# Mutating an antibody Fv against a pyridoxamine 5'-phosphate oxidase domain protein

The target is a pyridoxamine 5'-phosphate oxidase N-terminal domain-containing protein from Actinomycetota.

Target sequence: MWIIVDGGQVVFNTGRDTPKGRALARDSRVVICVDDPHPPYSFVQVQGVASLTDDSPELLDIATRIARRYMGAERAEEFGRRNAVPGELVVRVRPTKVIAGFDISG

Starting Fv, numbered sequentially along each chain: VH: QVQLVQSGAEVKKPGSSVKVSCKASGGNFKDFTFSWVRQAPGQGLEWMGRINPFDGTTNYAQKFQGRVTITADESTSTAYMELSSLRSEDTAVYYCASRLTIVREGSPGKYIWGQGTMVTVSS VL: DIQMTQSPSSLSASVGDRVTITCRASQGISKYLAWYQQKPGKAPKLLIYDASKLYTGVPSRFSGSGSGTDFTFTISSLQPEDIATYYCQQHLSLPLTFGGGTKVEIK

The two are predicted to dock like this:
Amino acid sequence: MWIIVDGGQVVFNTGRDTPKGRALARDSRVVICVDDPHPPYSFVQVQGVASLTDDSPELLDIATRIARRYMGAERAEEFGRRNAVPGELVVRVRPTKVIAGFDISG
Amino acid sequence: QVQLVQSGAEVKKPGSSVKVSCKASGGNFKDFTFSWVRQAPGQGLEWMGRINPFDGTTNYAQKFQGRVTITADESTSTAYMELSSLRSEDTAVYYCASRLTIVREGSPGKYIWGQGTMVTVSS
Amino acid sequence: DIQMTQSPSSLSASVGDRVTITCRASQGISKYLAWYQQKPGKAPKLLIYDASKLYTGVPSRFSGSGSGTDFTFTISSLQPEDIATYYCQQHLSLPLTFGGGTKVEIK
Repeated sequence: MWIIVDGGQVVFNTGRDTPKGRALARDSRVVICVDDPHPPYSFVQVQGVASLTDDSPELLDIATRIARRYMGAERAEEFGRRNAVPGELVVRVRPTKVIAGFDISG
Repeated sequence: QVQLVQSGAEVKKPGSSVKVSCKASGGNFKDFTFSWVRQAPGQGLEWMGRINPFDGTTNYAQKFQGRVTITADESTSTAYMELSSLRSEDTAVYYCASRLTIVREGSPGKYIWGQGTMVTVSS
Repeated sequence: DIQMTQSPSSLSASVGDRVTITCRASQGISKYLAWYQQKPGKAPKLLIYDASKLYTGVPSRFSGSGSGTDFTFTISSLQPEDIATYYCQQHLSLPLTFGGGTKVEIK
């Protein structure tokens, strides 16, 4: 799952009519986990409250910024437009708890 | 069930400013994005800008950048559009329009328009 | 800015006729196109969003299709109450932009 951090929030996209999208619309409490599978192992768990927006200009902006992070500046607009399709929502997670572990095993 | 009611018609002199209000009722004000669209007599529709009251973000069409200010007052559930340095070409009906952008379980999308406010700019 | 070219600018048709209006975007807008109806002295009324989705309460004789840059709006059987000006609008990229409008009249 591709994400960005914006104004202290974790931001990503999801489909309105997917299991994840419907679950978040029903229950805004969310846990996001990111692991580094290489030694030394680490993880970040973000617990928070999600808000979902259906706004195509915001979706285009967020999809482009996510694409910039993962695909680079030259391809950001192309992939942003490709990924900003009807049915996609912007999800913003306001963190309530952050747990991090470093050098979990040798 | 959401309704937008705009302030009344105004007659203005060139060089002055106008501030049009748009009062929302029947919904959670911060769940909506508010846009302003104008229409000169006999002409088409022209998008001016919008505000998202949830975070205060505004966006303006370049043509109006520097002359238009869009604001929102959550305590009165009212959006405002102020246009400065008025010219005769600014004579138009000014509409506010809202769209439900926050998604909650069971929330339908809603698109509502105000009744319009005629602004006449003449010497 | 994404320019919207709408045609025709006006048309006359008989009650019961099929009416077709087209809209072309200067850049790809996926399916982010809306169709509005406006009667004289009234605010625009949304008929169709996301190119083909009928807004709540809108009669089924109204439909839309298209993707990318080329879009079509159809009234399958024109009724007297459909006399109005129709506008397309792209809602993908700011600033949001409208087509020039199509005035529909009854012969």

All structures and binding outcomes here are computed predictions, not assay measurements.

## 1. VL Ser30 and Asp50

Problem: VL Ser30 grazes target Val85 and Pro86, and VL Asp50 rests on that proline. Would changing both to Asn make the binder better?

Solution: Probably, yes, and this mutant becomes the working design. VL Asn30 also brushes target Arg81 and Ala84, while VL Asn50 stays on the proline. VL Tyr32 gains a hydrogen bond to target Ala84's backbone, and VL Gly28 loses one to target Arg81. Neutral amides may suit this largely nonpolar loop.

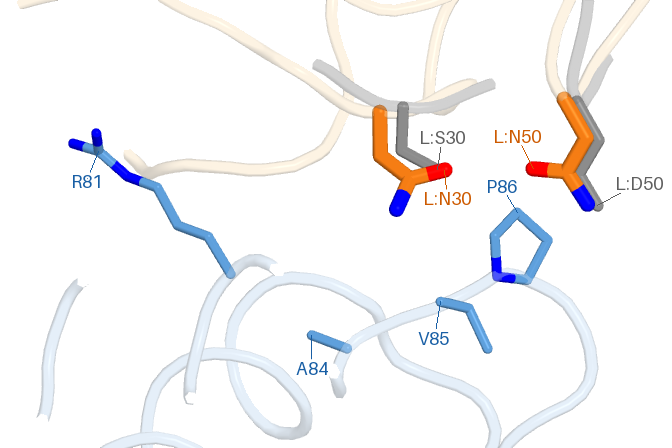
VL Ser30 to Asn and Asp50 to Asn beside target Arg81 and Ala84 to Pro86, with old side chains gray, new ones orange and target residues blue. The close-ups each come from a single predicted structure, whose polar contacts are dashed; the text goes by what most predictions agree on, which may be fewer bonds.

## 2. VH Phe54, VL Asn30 and Asn50

Problem: VH Phe54 lies against target Ser51, and the two new asparagines flank target Pro86. Do VH Phe54 to Ile, VL Asn30 to Asp and VL Asn50 to Thr leave binding intact?

Solution: No, they impair predicted binding. Both VL replacements touch the proline, but VH Ile54 finds no lasting contact, and VL Tyr32 stops packing against target Ala84 and Val85. Either loss could matter.

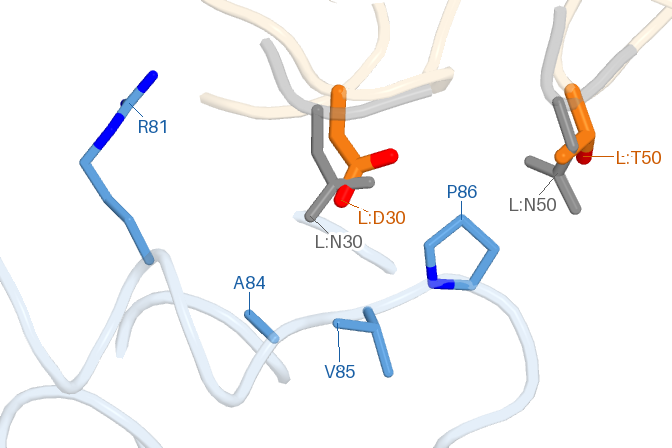
VL Asn30 to Asp and Asn50 to Thr near target Arg81, Ala84, Val85 and Pro86.

## 3. VL Asn30 and Leu92

Problem: VL Asn30 skims the target's Ala84 loop, and VL Leu92 meets target Leu60. How do Asn30 to Asp and Leu92 to Val rate?

Solution: Harmful, most likely. VL Asp30 keeps the same light contacts, and VL Val92 touches target Ser56 as well as Leu60, so the contacts offer little explanation. Both mutants with VL Asp30 fare worse, hinting that the charge is unwelcome.

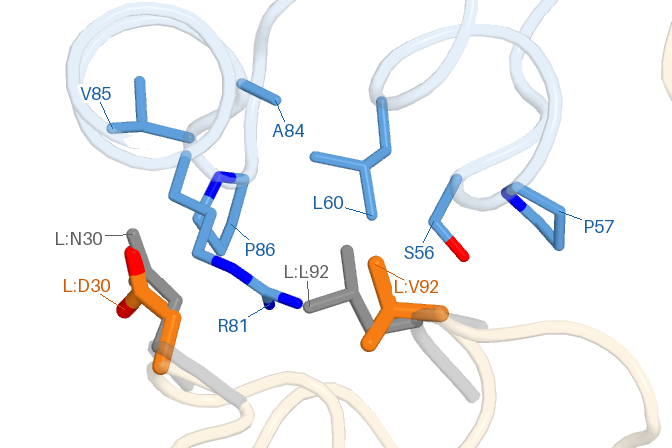
VL Leu92 to Val and Asn30 to Asp, with target Ser56, Leu60 and the Arg81 to Pro86 stretch.

## 4. VH Arg99 and VL Tyr32

Problem: VH Arg99 currently has no stable partner. VL Tyr32 nestles against target Ser56, Ala84, Val85 and Pro86, hydrogen bonding to the backbone there. Would Arg99 to Leu and Tyr32 to Trp improve the binder?

Solution: Probably not; it looks far worse, with no reliable binding mode predicted. Tryptophan may be too bulky, or the arginine may matter more than it appears.

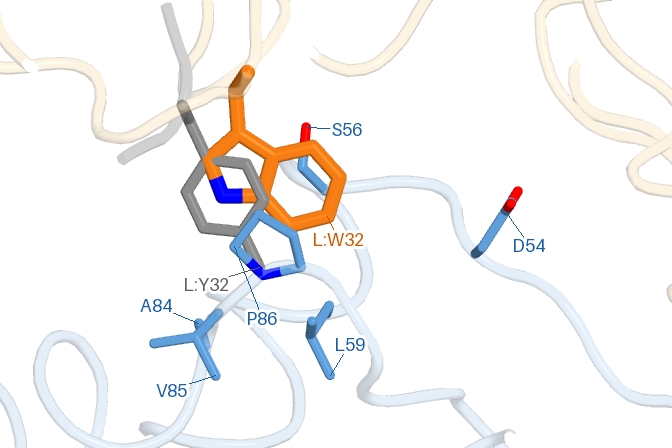
VL Tyr32 to Trp among target Ser56, Leu59, Ala84, Val85 and Pro86.

## 5. VL Tyr32 and Leu94

Problem: VL Tyr32 spans target Ser56 and the Ala84 loop, while VL Leu94 covers target Pro57. Does binding survive Tyr32 to Arg and Leu94 to Pro?

Solution: It is predicted to suffer badly. VL Arg32 keeps the backbone hydrogen bonds and adds one to target Ser56, but no longer packs against target Ala84 or Val85. VL Pro94 still meets target Pro57. Hydrogen bonds may be a poor substitute for a flat ring.

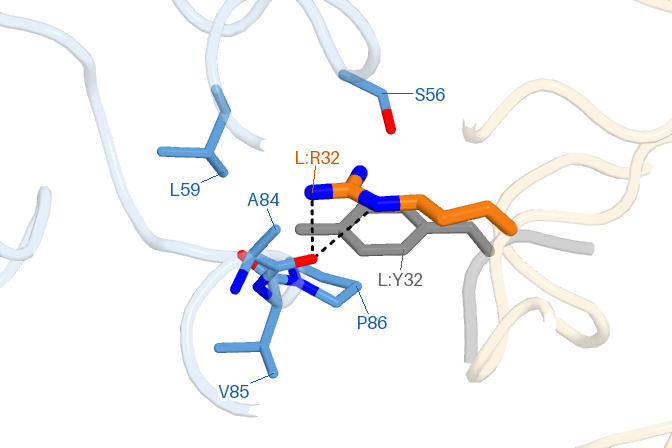
VL Tyr32 to Arg with target Ser56, Ala84, Val85 and Pro86.

## 6. VH Arg50 and VL Leu92

Problem: VH Arg50 forms a salt bridge with target Asp55, and VL Leu92 leans on target Leu60. How do Arg50 to Tyr and Leu92 to Ser rate?

Solution: Very harmful, most likely, and the modelled complex is too uncertain to read. Removing a charge pair and a hydrophobic contact together plausibly costs two anchors.

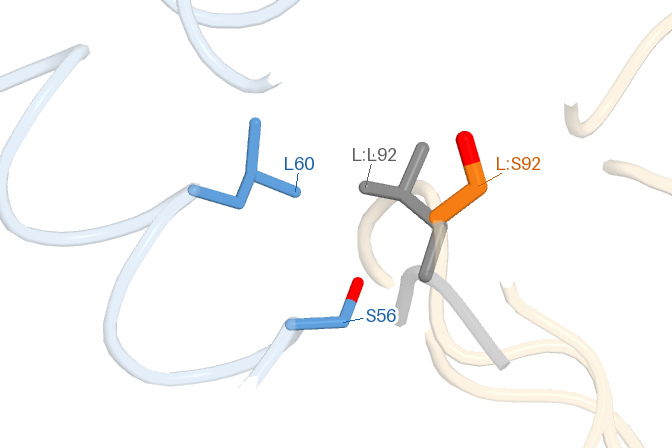
VL Leu92 to Ser beside target Ser56 and Leu60.

## 7. VH Val103 and VL Lys31

Problem: VH Val103 pairs backbones with target Leu52 and packs against it, Asp54 and Leu89. VL Lys31 grazes target Pro86. Would Val103 to Gln and Lys31 to Glu help?

Solution: Probably, yes, making this the working design. VH Gln103 keeps the pairing, trades target Leu89 for Thr53, and hydrogen bonds to target Arg16. VL Glu31 settles onto the proline, and VL Asn30 now bonds to the backbone of target Arg81 and Ala84. Either mutation could be responsible.

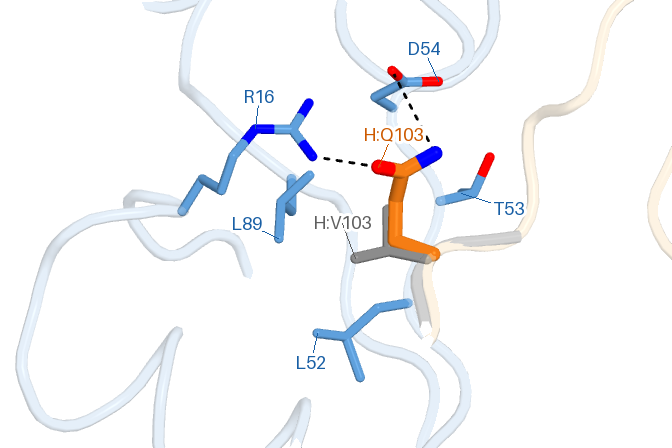
VH Val103 to Gln among target Arg16, Leu52, Thr53, Asp54 and Leu89.

## 8. VH Leu100 and Thr101

Problem: VH Leu100 brushes target Asp54. VH Thr101 makes backbone hydrogen bonds with target Thr53 and Asp54 and touches Asp55. Do Leu100 to Phe and Thr101 to Leu preserve binding?

Solution: No, predicted binding drops sharply. VH Phe100 adds nothing, and VH Leu101 retains only the contact with target Asp55. The larger side chains may push the two backbones out of alignment.

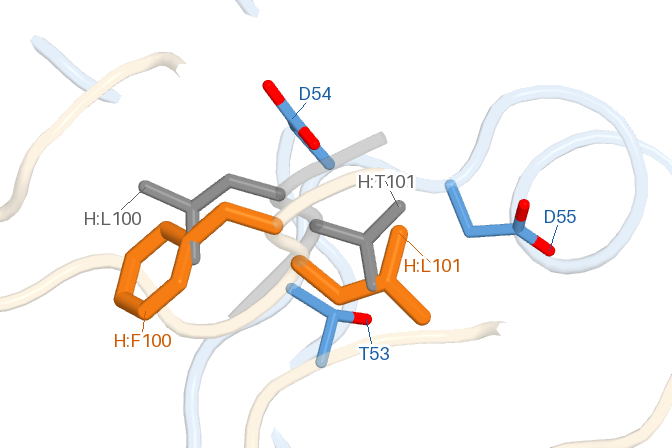
VH Thr101 to Leu and Leu100 to Phe along target Thr53, Asp54 and Asp55.

## 9. VH Thr101 and Arg104, VL Tyr32

Problem: VH Thr101 bonds to the target backbone, VH Arg104 skims target Ala25, and VL Tyr32 lies on the target's Ala84 loop. How do Thr101 to Val, Arg104 to Gly and Tyr32 to Arg rate?

Solution: Very harmful, most likely, with no trustworthy placement on the target. VL Arg32 is suspect again, though glycine could also loosen CDR-H3.

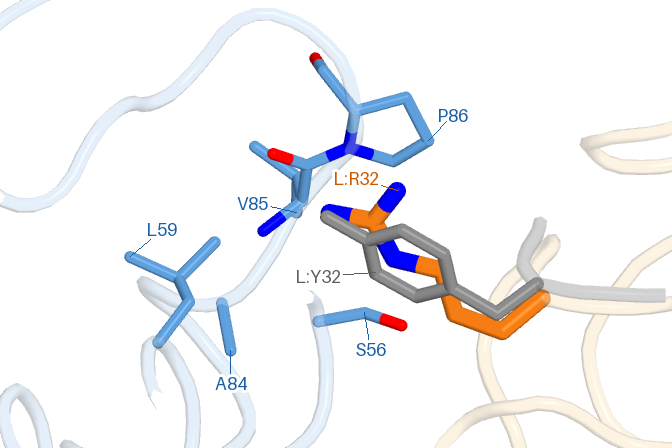
VL Tyr32 to Arg, overlaid on the working design's pose, near target Ser56 and Ala84 to Pro86.

## 10. VH Arg50 and Gln103, VL Gly28

Problem: VH Arg50 engages target Asp55 and Pro57, VH Gln103 bonds to target Arg16 and Leu52, and VL Gly28 grazes target Arg81. Would Arg50 to Leu, Gln103 to Leu and Gly28 to Tyr make a better binder?

Solution: Probably not; it looks far worse. VL Tyr28 packs against target Arg81, but VH Leu103 loses target Arg16 and VH Leu50 holds nothing. As in mutant 6, the missing salt bridge is a plausible cause.

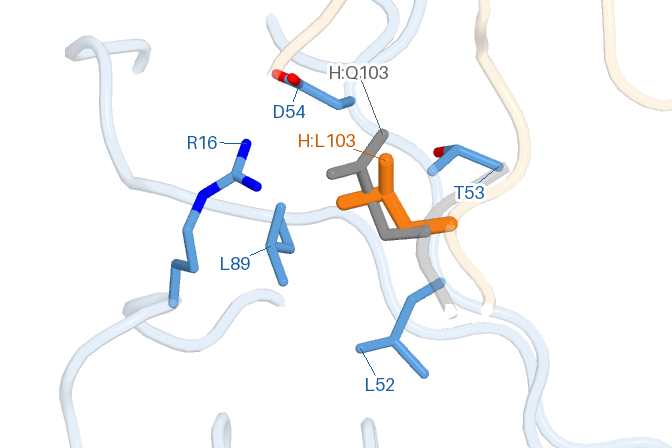
VH Gln103 to Leu with target Arg16, Leu52, Asp54 and Leu89.

## 11. VH Asn52 and Glu105, VL Gly28

Problem: VH Glu105 pairs backbones with target Ala25 and lies against Arg26. VH Asn52 and VL Gly28 just reach target Glu58 and Arg81, respectively. Do Asn52 to Tyr, Glu105 to Val and Gly28 to Glu leave binding intact?

Solution: No, they severely impair predicted binding. VH Tyr52 hydrogen bonds to target Glu58 and VL Glu28 meets target Arg81, but the binder shifts. VH positions 101 and 105 both lose their backbone pairing, which probably outweighs the gains.

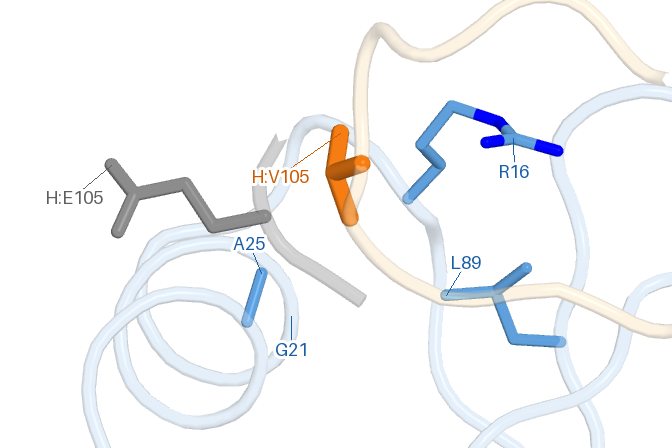
VH Glu105 to Val, with the old binder overlaid on the new pose, near target Arg16, Gly21, Ala25 and Leu89.

## 12. VL Tyr32 and His91

Problem: VL Tyr32 hydrogen bonds to target Val85's backbone, and VL His91's backbone bonds to target Ser56. How do Tyr32 to Phe and His91 to Leu rate?

Solution: Neutral, most likely, so the working design stands. VL Phe32 loses the hydrogen bond but keeps all the packing, suggesting the ring matters more than the hydroxyl. VL Leu91 keeps the backbone bond.

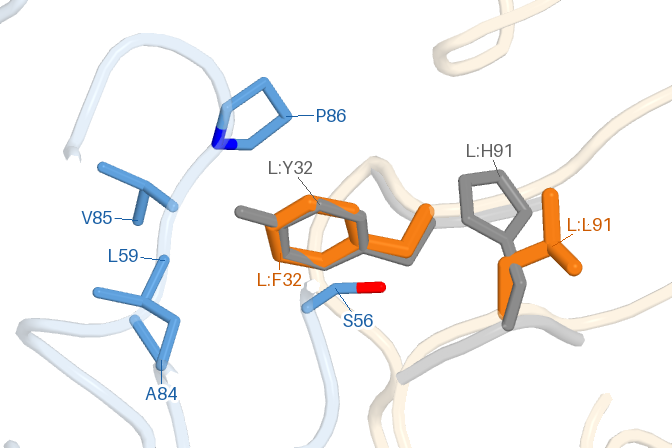
VL Tyr32 to Phe and His91 to Leu by target Ser56 and Ala84 to Pro86.

## 13. VH Tyr111 and VL Glu31

Problem: VH Tyr111 makes no regular target contact, and VL Glu31 sits on target Pro86. Would Tyr111 to Asp and Glu31 to Arg help?

Solution: Probably not; it looks far worse. VL Arg31 still meets the proline and VH Asp111 stays clear of the target, yet VH contacts with target Ser51 and Thr53 vanish. The tyrosine may support CDR-H3, or VL position 31 may disfavor positive charge.

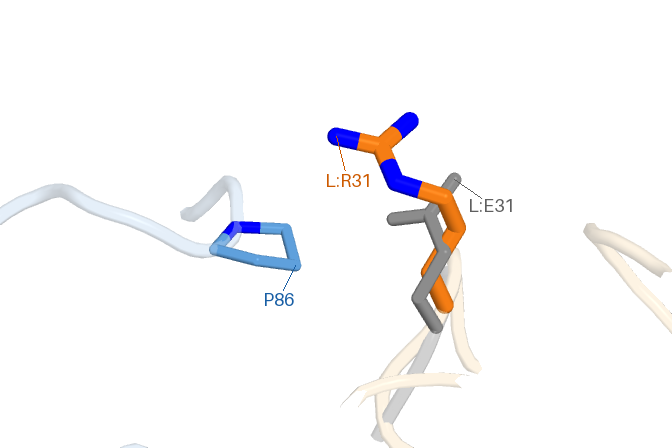
VL Glu31 to Arg beside target Pro86.

## 14. VH Thr33 and VL Leu92

Problem: VH Thr33 brushes target Asp55, and VL Leu92 contacts target Ser56 and Leu60. Does binding survive changing both to Pro?

Solution: Probably not; it looks far weaker, and no dependable complex emerges. Proline restricts the backbone and removes its hydrogen bond donor, so either loop could be distorted.

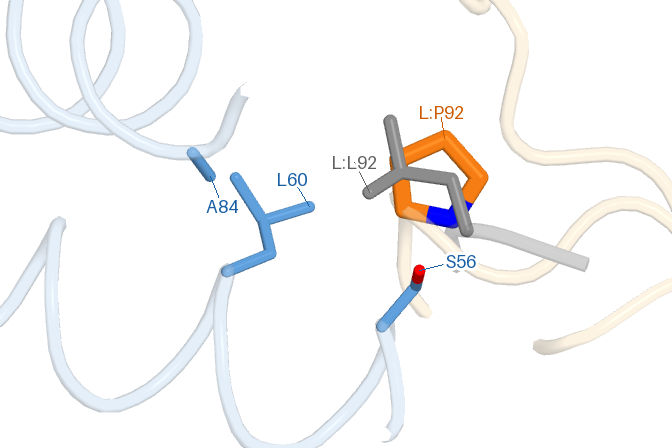
VL Leu92 to Pro near target Ser56, Leu60 and Ala84.

## 15. VH Gln103 and Gly109, VL His91

Problem: VH Gln103 bonds to target Arg16 and Leu52, VH Gly109 has no steady partner, and VL His91 bonds to target Ser56. How do Gln103 to Val, Gly109 to His and His91 to Tyr rate?

Solution: Beneficial, most likely, and all three enter the working design. VH Val103 packs against target Arg16, Leu52, Asp54 and Leu89, VH His109 grazes target Arg16 and Asp54, and VL Tyr91 keeps the backbone bond. VH Arg99 and Thr101 add contacts with target Asp54, so CDR-H3 may sit more snugly. Valine's return also suggests glutamine is not essential.

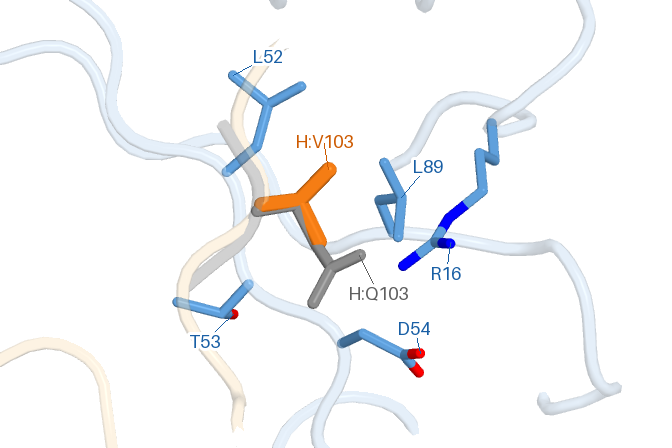
VH Gln103 to Val among target Arg16, Leu52, Asp54 and Leu89.

## 16. VH Val103 and His109, VL Asn50

Problem: VH Val103 and His109 lie by target Arg16 and Asp54, and VL Asn50 touches target Pro86. Would Val103 to Ser, His109 to Gly and Asn50 to Asp improve the binder?

Solution: Probably not; it looks worse. VH Ser103 hydrogen bonds to target Arg16, but VH positions 101, 103 and 109 all lose side-chain contact with target Asp54. VL Asp50 stays on the proline. Thinner packing or the restored charge could be the cause.

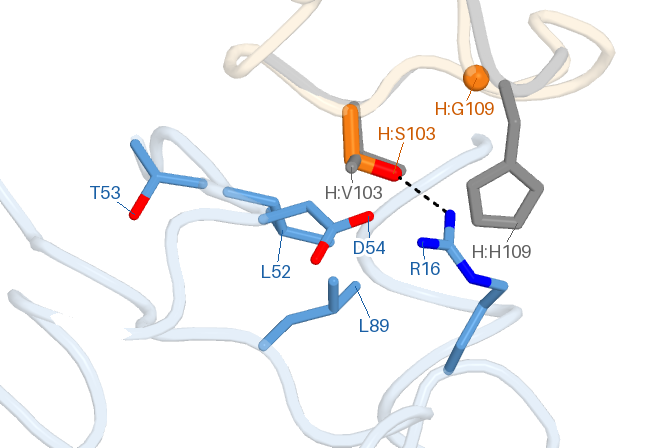
VH Val103 to Ser and His109 to Gly with target Arg16, Leu52, Asp54 and Leu89.

## 17. VL Leu92 and Leu94

Problem: VL Leu92 and Leu94 cover target Leu60 and Pro57, respectively. Do Leu92 to Trp and Leu94 to Ile leave binding intact?

Solution: No, predicted binding weakens. VL Ile94 keeps its contact and VL Trp92 additionally reaches target Arg81 and Ala84, but VL Asn30 stops packing against target Val85. The large ring may crowd its neighbors.

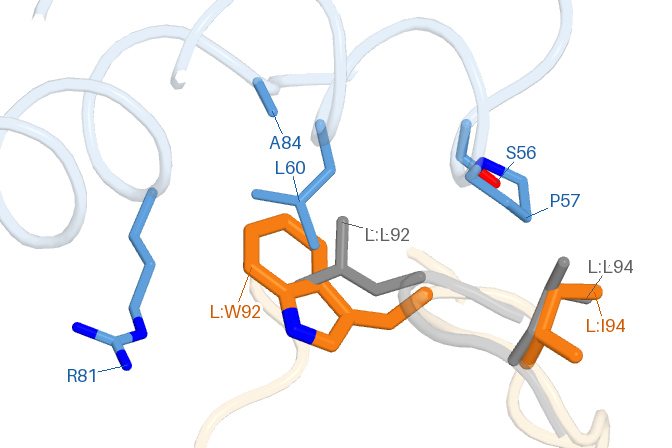
VL Leu92 to Trp and Leu94 to Ile with target Ser56, Pro57, Leu60, Arg81 and Ala84.

## What this target wants

Mutant 15 is the best design, predicted to bind far better than the start, with a confidently modelled interface. It carries VH Gly109 to His, plus VL Ser30 to Asn, Lys31 to Glu, Asp50 to Asn and His91 to Tyr.

Final sequence: VH: QVQLVQSGAEVKKPGSSVKVSCKASGGNFKDFTFSWVRQAPGQGLEWMGRINPFDGTTNYAQKFQGRVTITADESTSTAYMELSSLRSEDTAVYYCASRLTIVREGSPHKYIWGQGTMVTVSS VL: DIQMTQSPSSLSASVGDRVTITCRASQGINEYLAWYQQKPGKAPKLLIYNASKLYTGVPSRFSGSGSGTDFTFTISSLQPEDIATYYCQQYLSLPLTFGGGTKVEIK

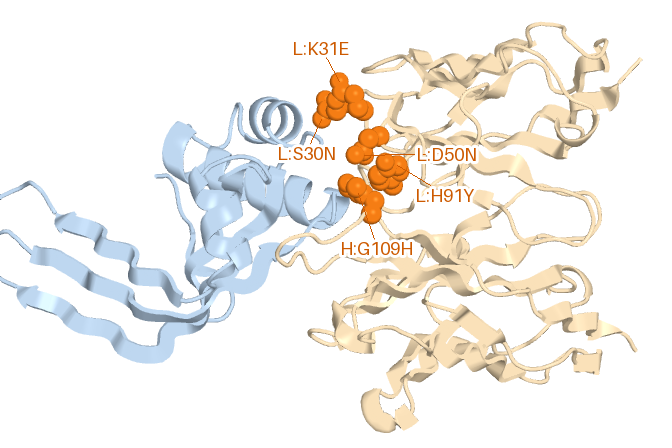
The final complex, with the target pale blue, the binder pale orange and changed side chains as orange spheres.

On VH, the predictions favor backbone pairing from Thr101, Val103 and Glu105 to target Asp54, Leu52 and Ala25, with glutamine also workable at 103. They favor arginines at 50 and 99 opposite target Asp55 and Asp54, and the Phe54 ring on target Ser51.

On VL, they favor Tyr or Phe at 32 against target Ser56 and Ala84 to Pro86, with neutral amides at 30 and 50 and Glu at 31. Leucines at 92 and 94 suit target Leu60 and Pro57, while position 91 bonds through its backbone and accepts several side chains.

Since mutations come in groups, individual blame remains an inference. Still, the predictions favor avoiding Arg or Trp at VL 32, Asp at VL 30, new prolines in the binding loops, and extra contacts bought at the cost of a salt bridge or the CDR-H3 backbone pairing.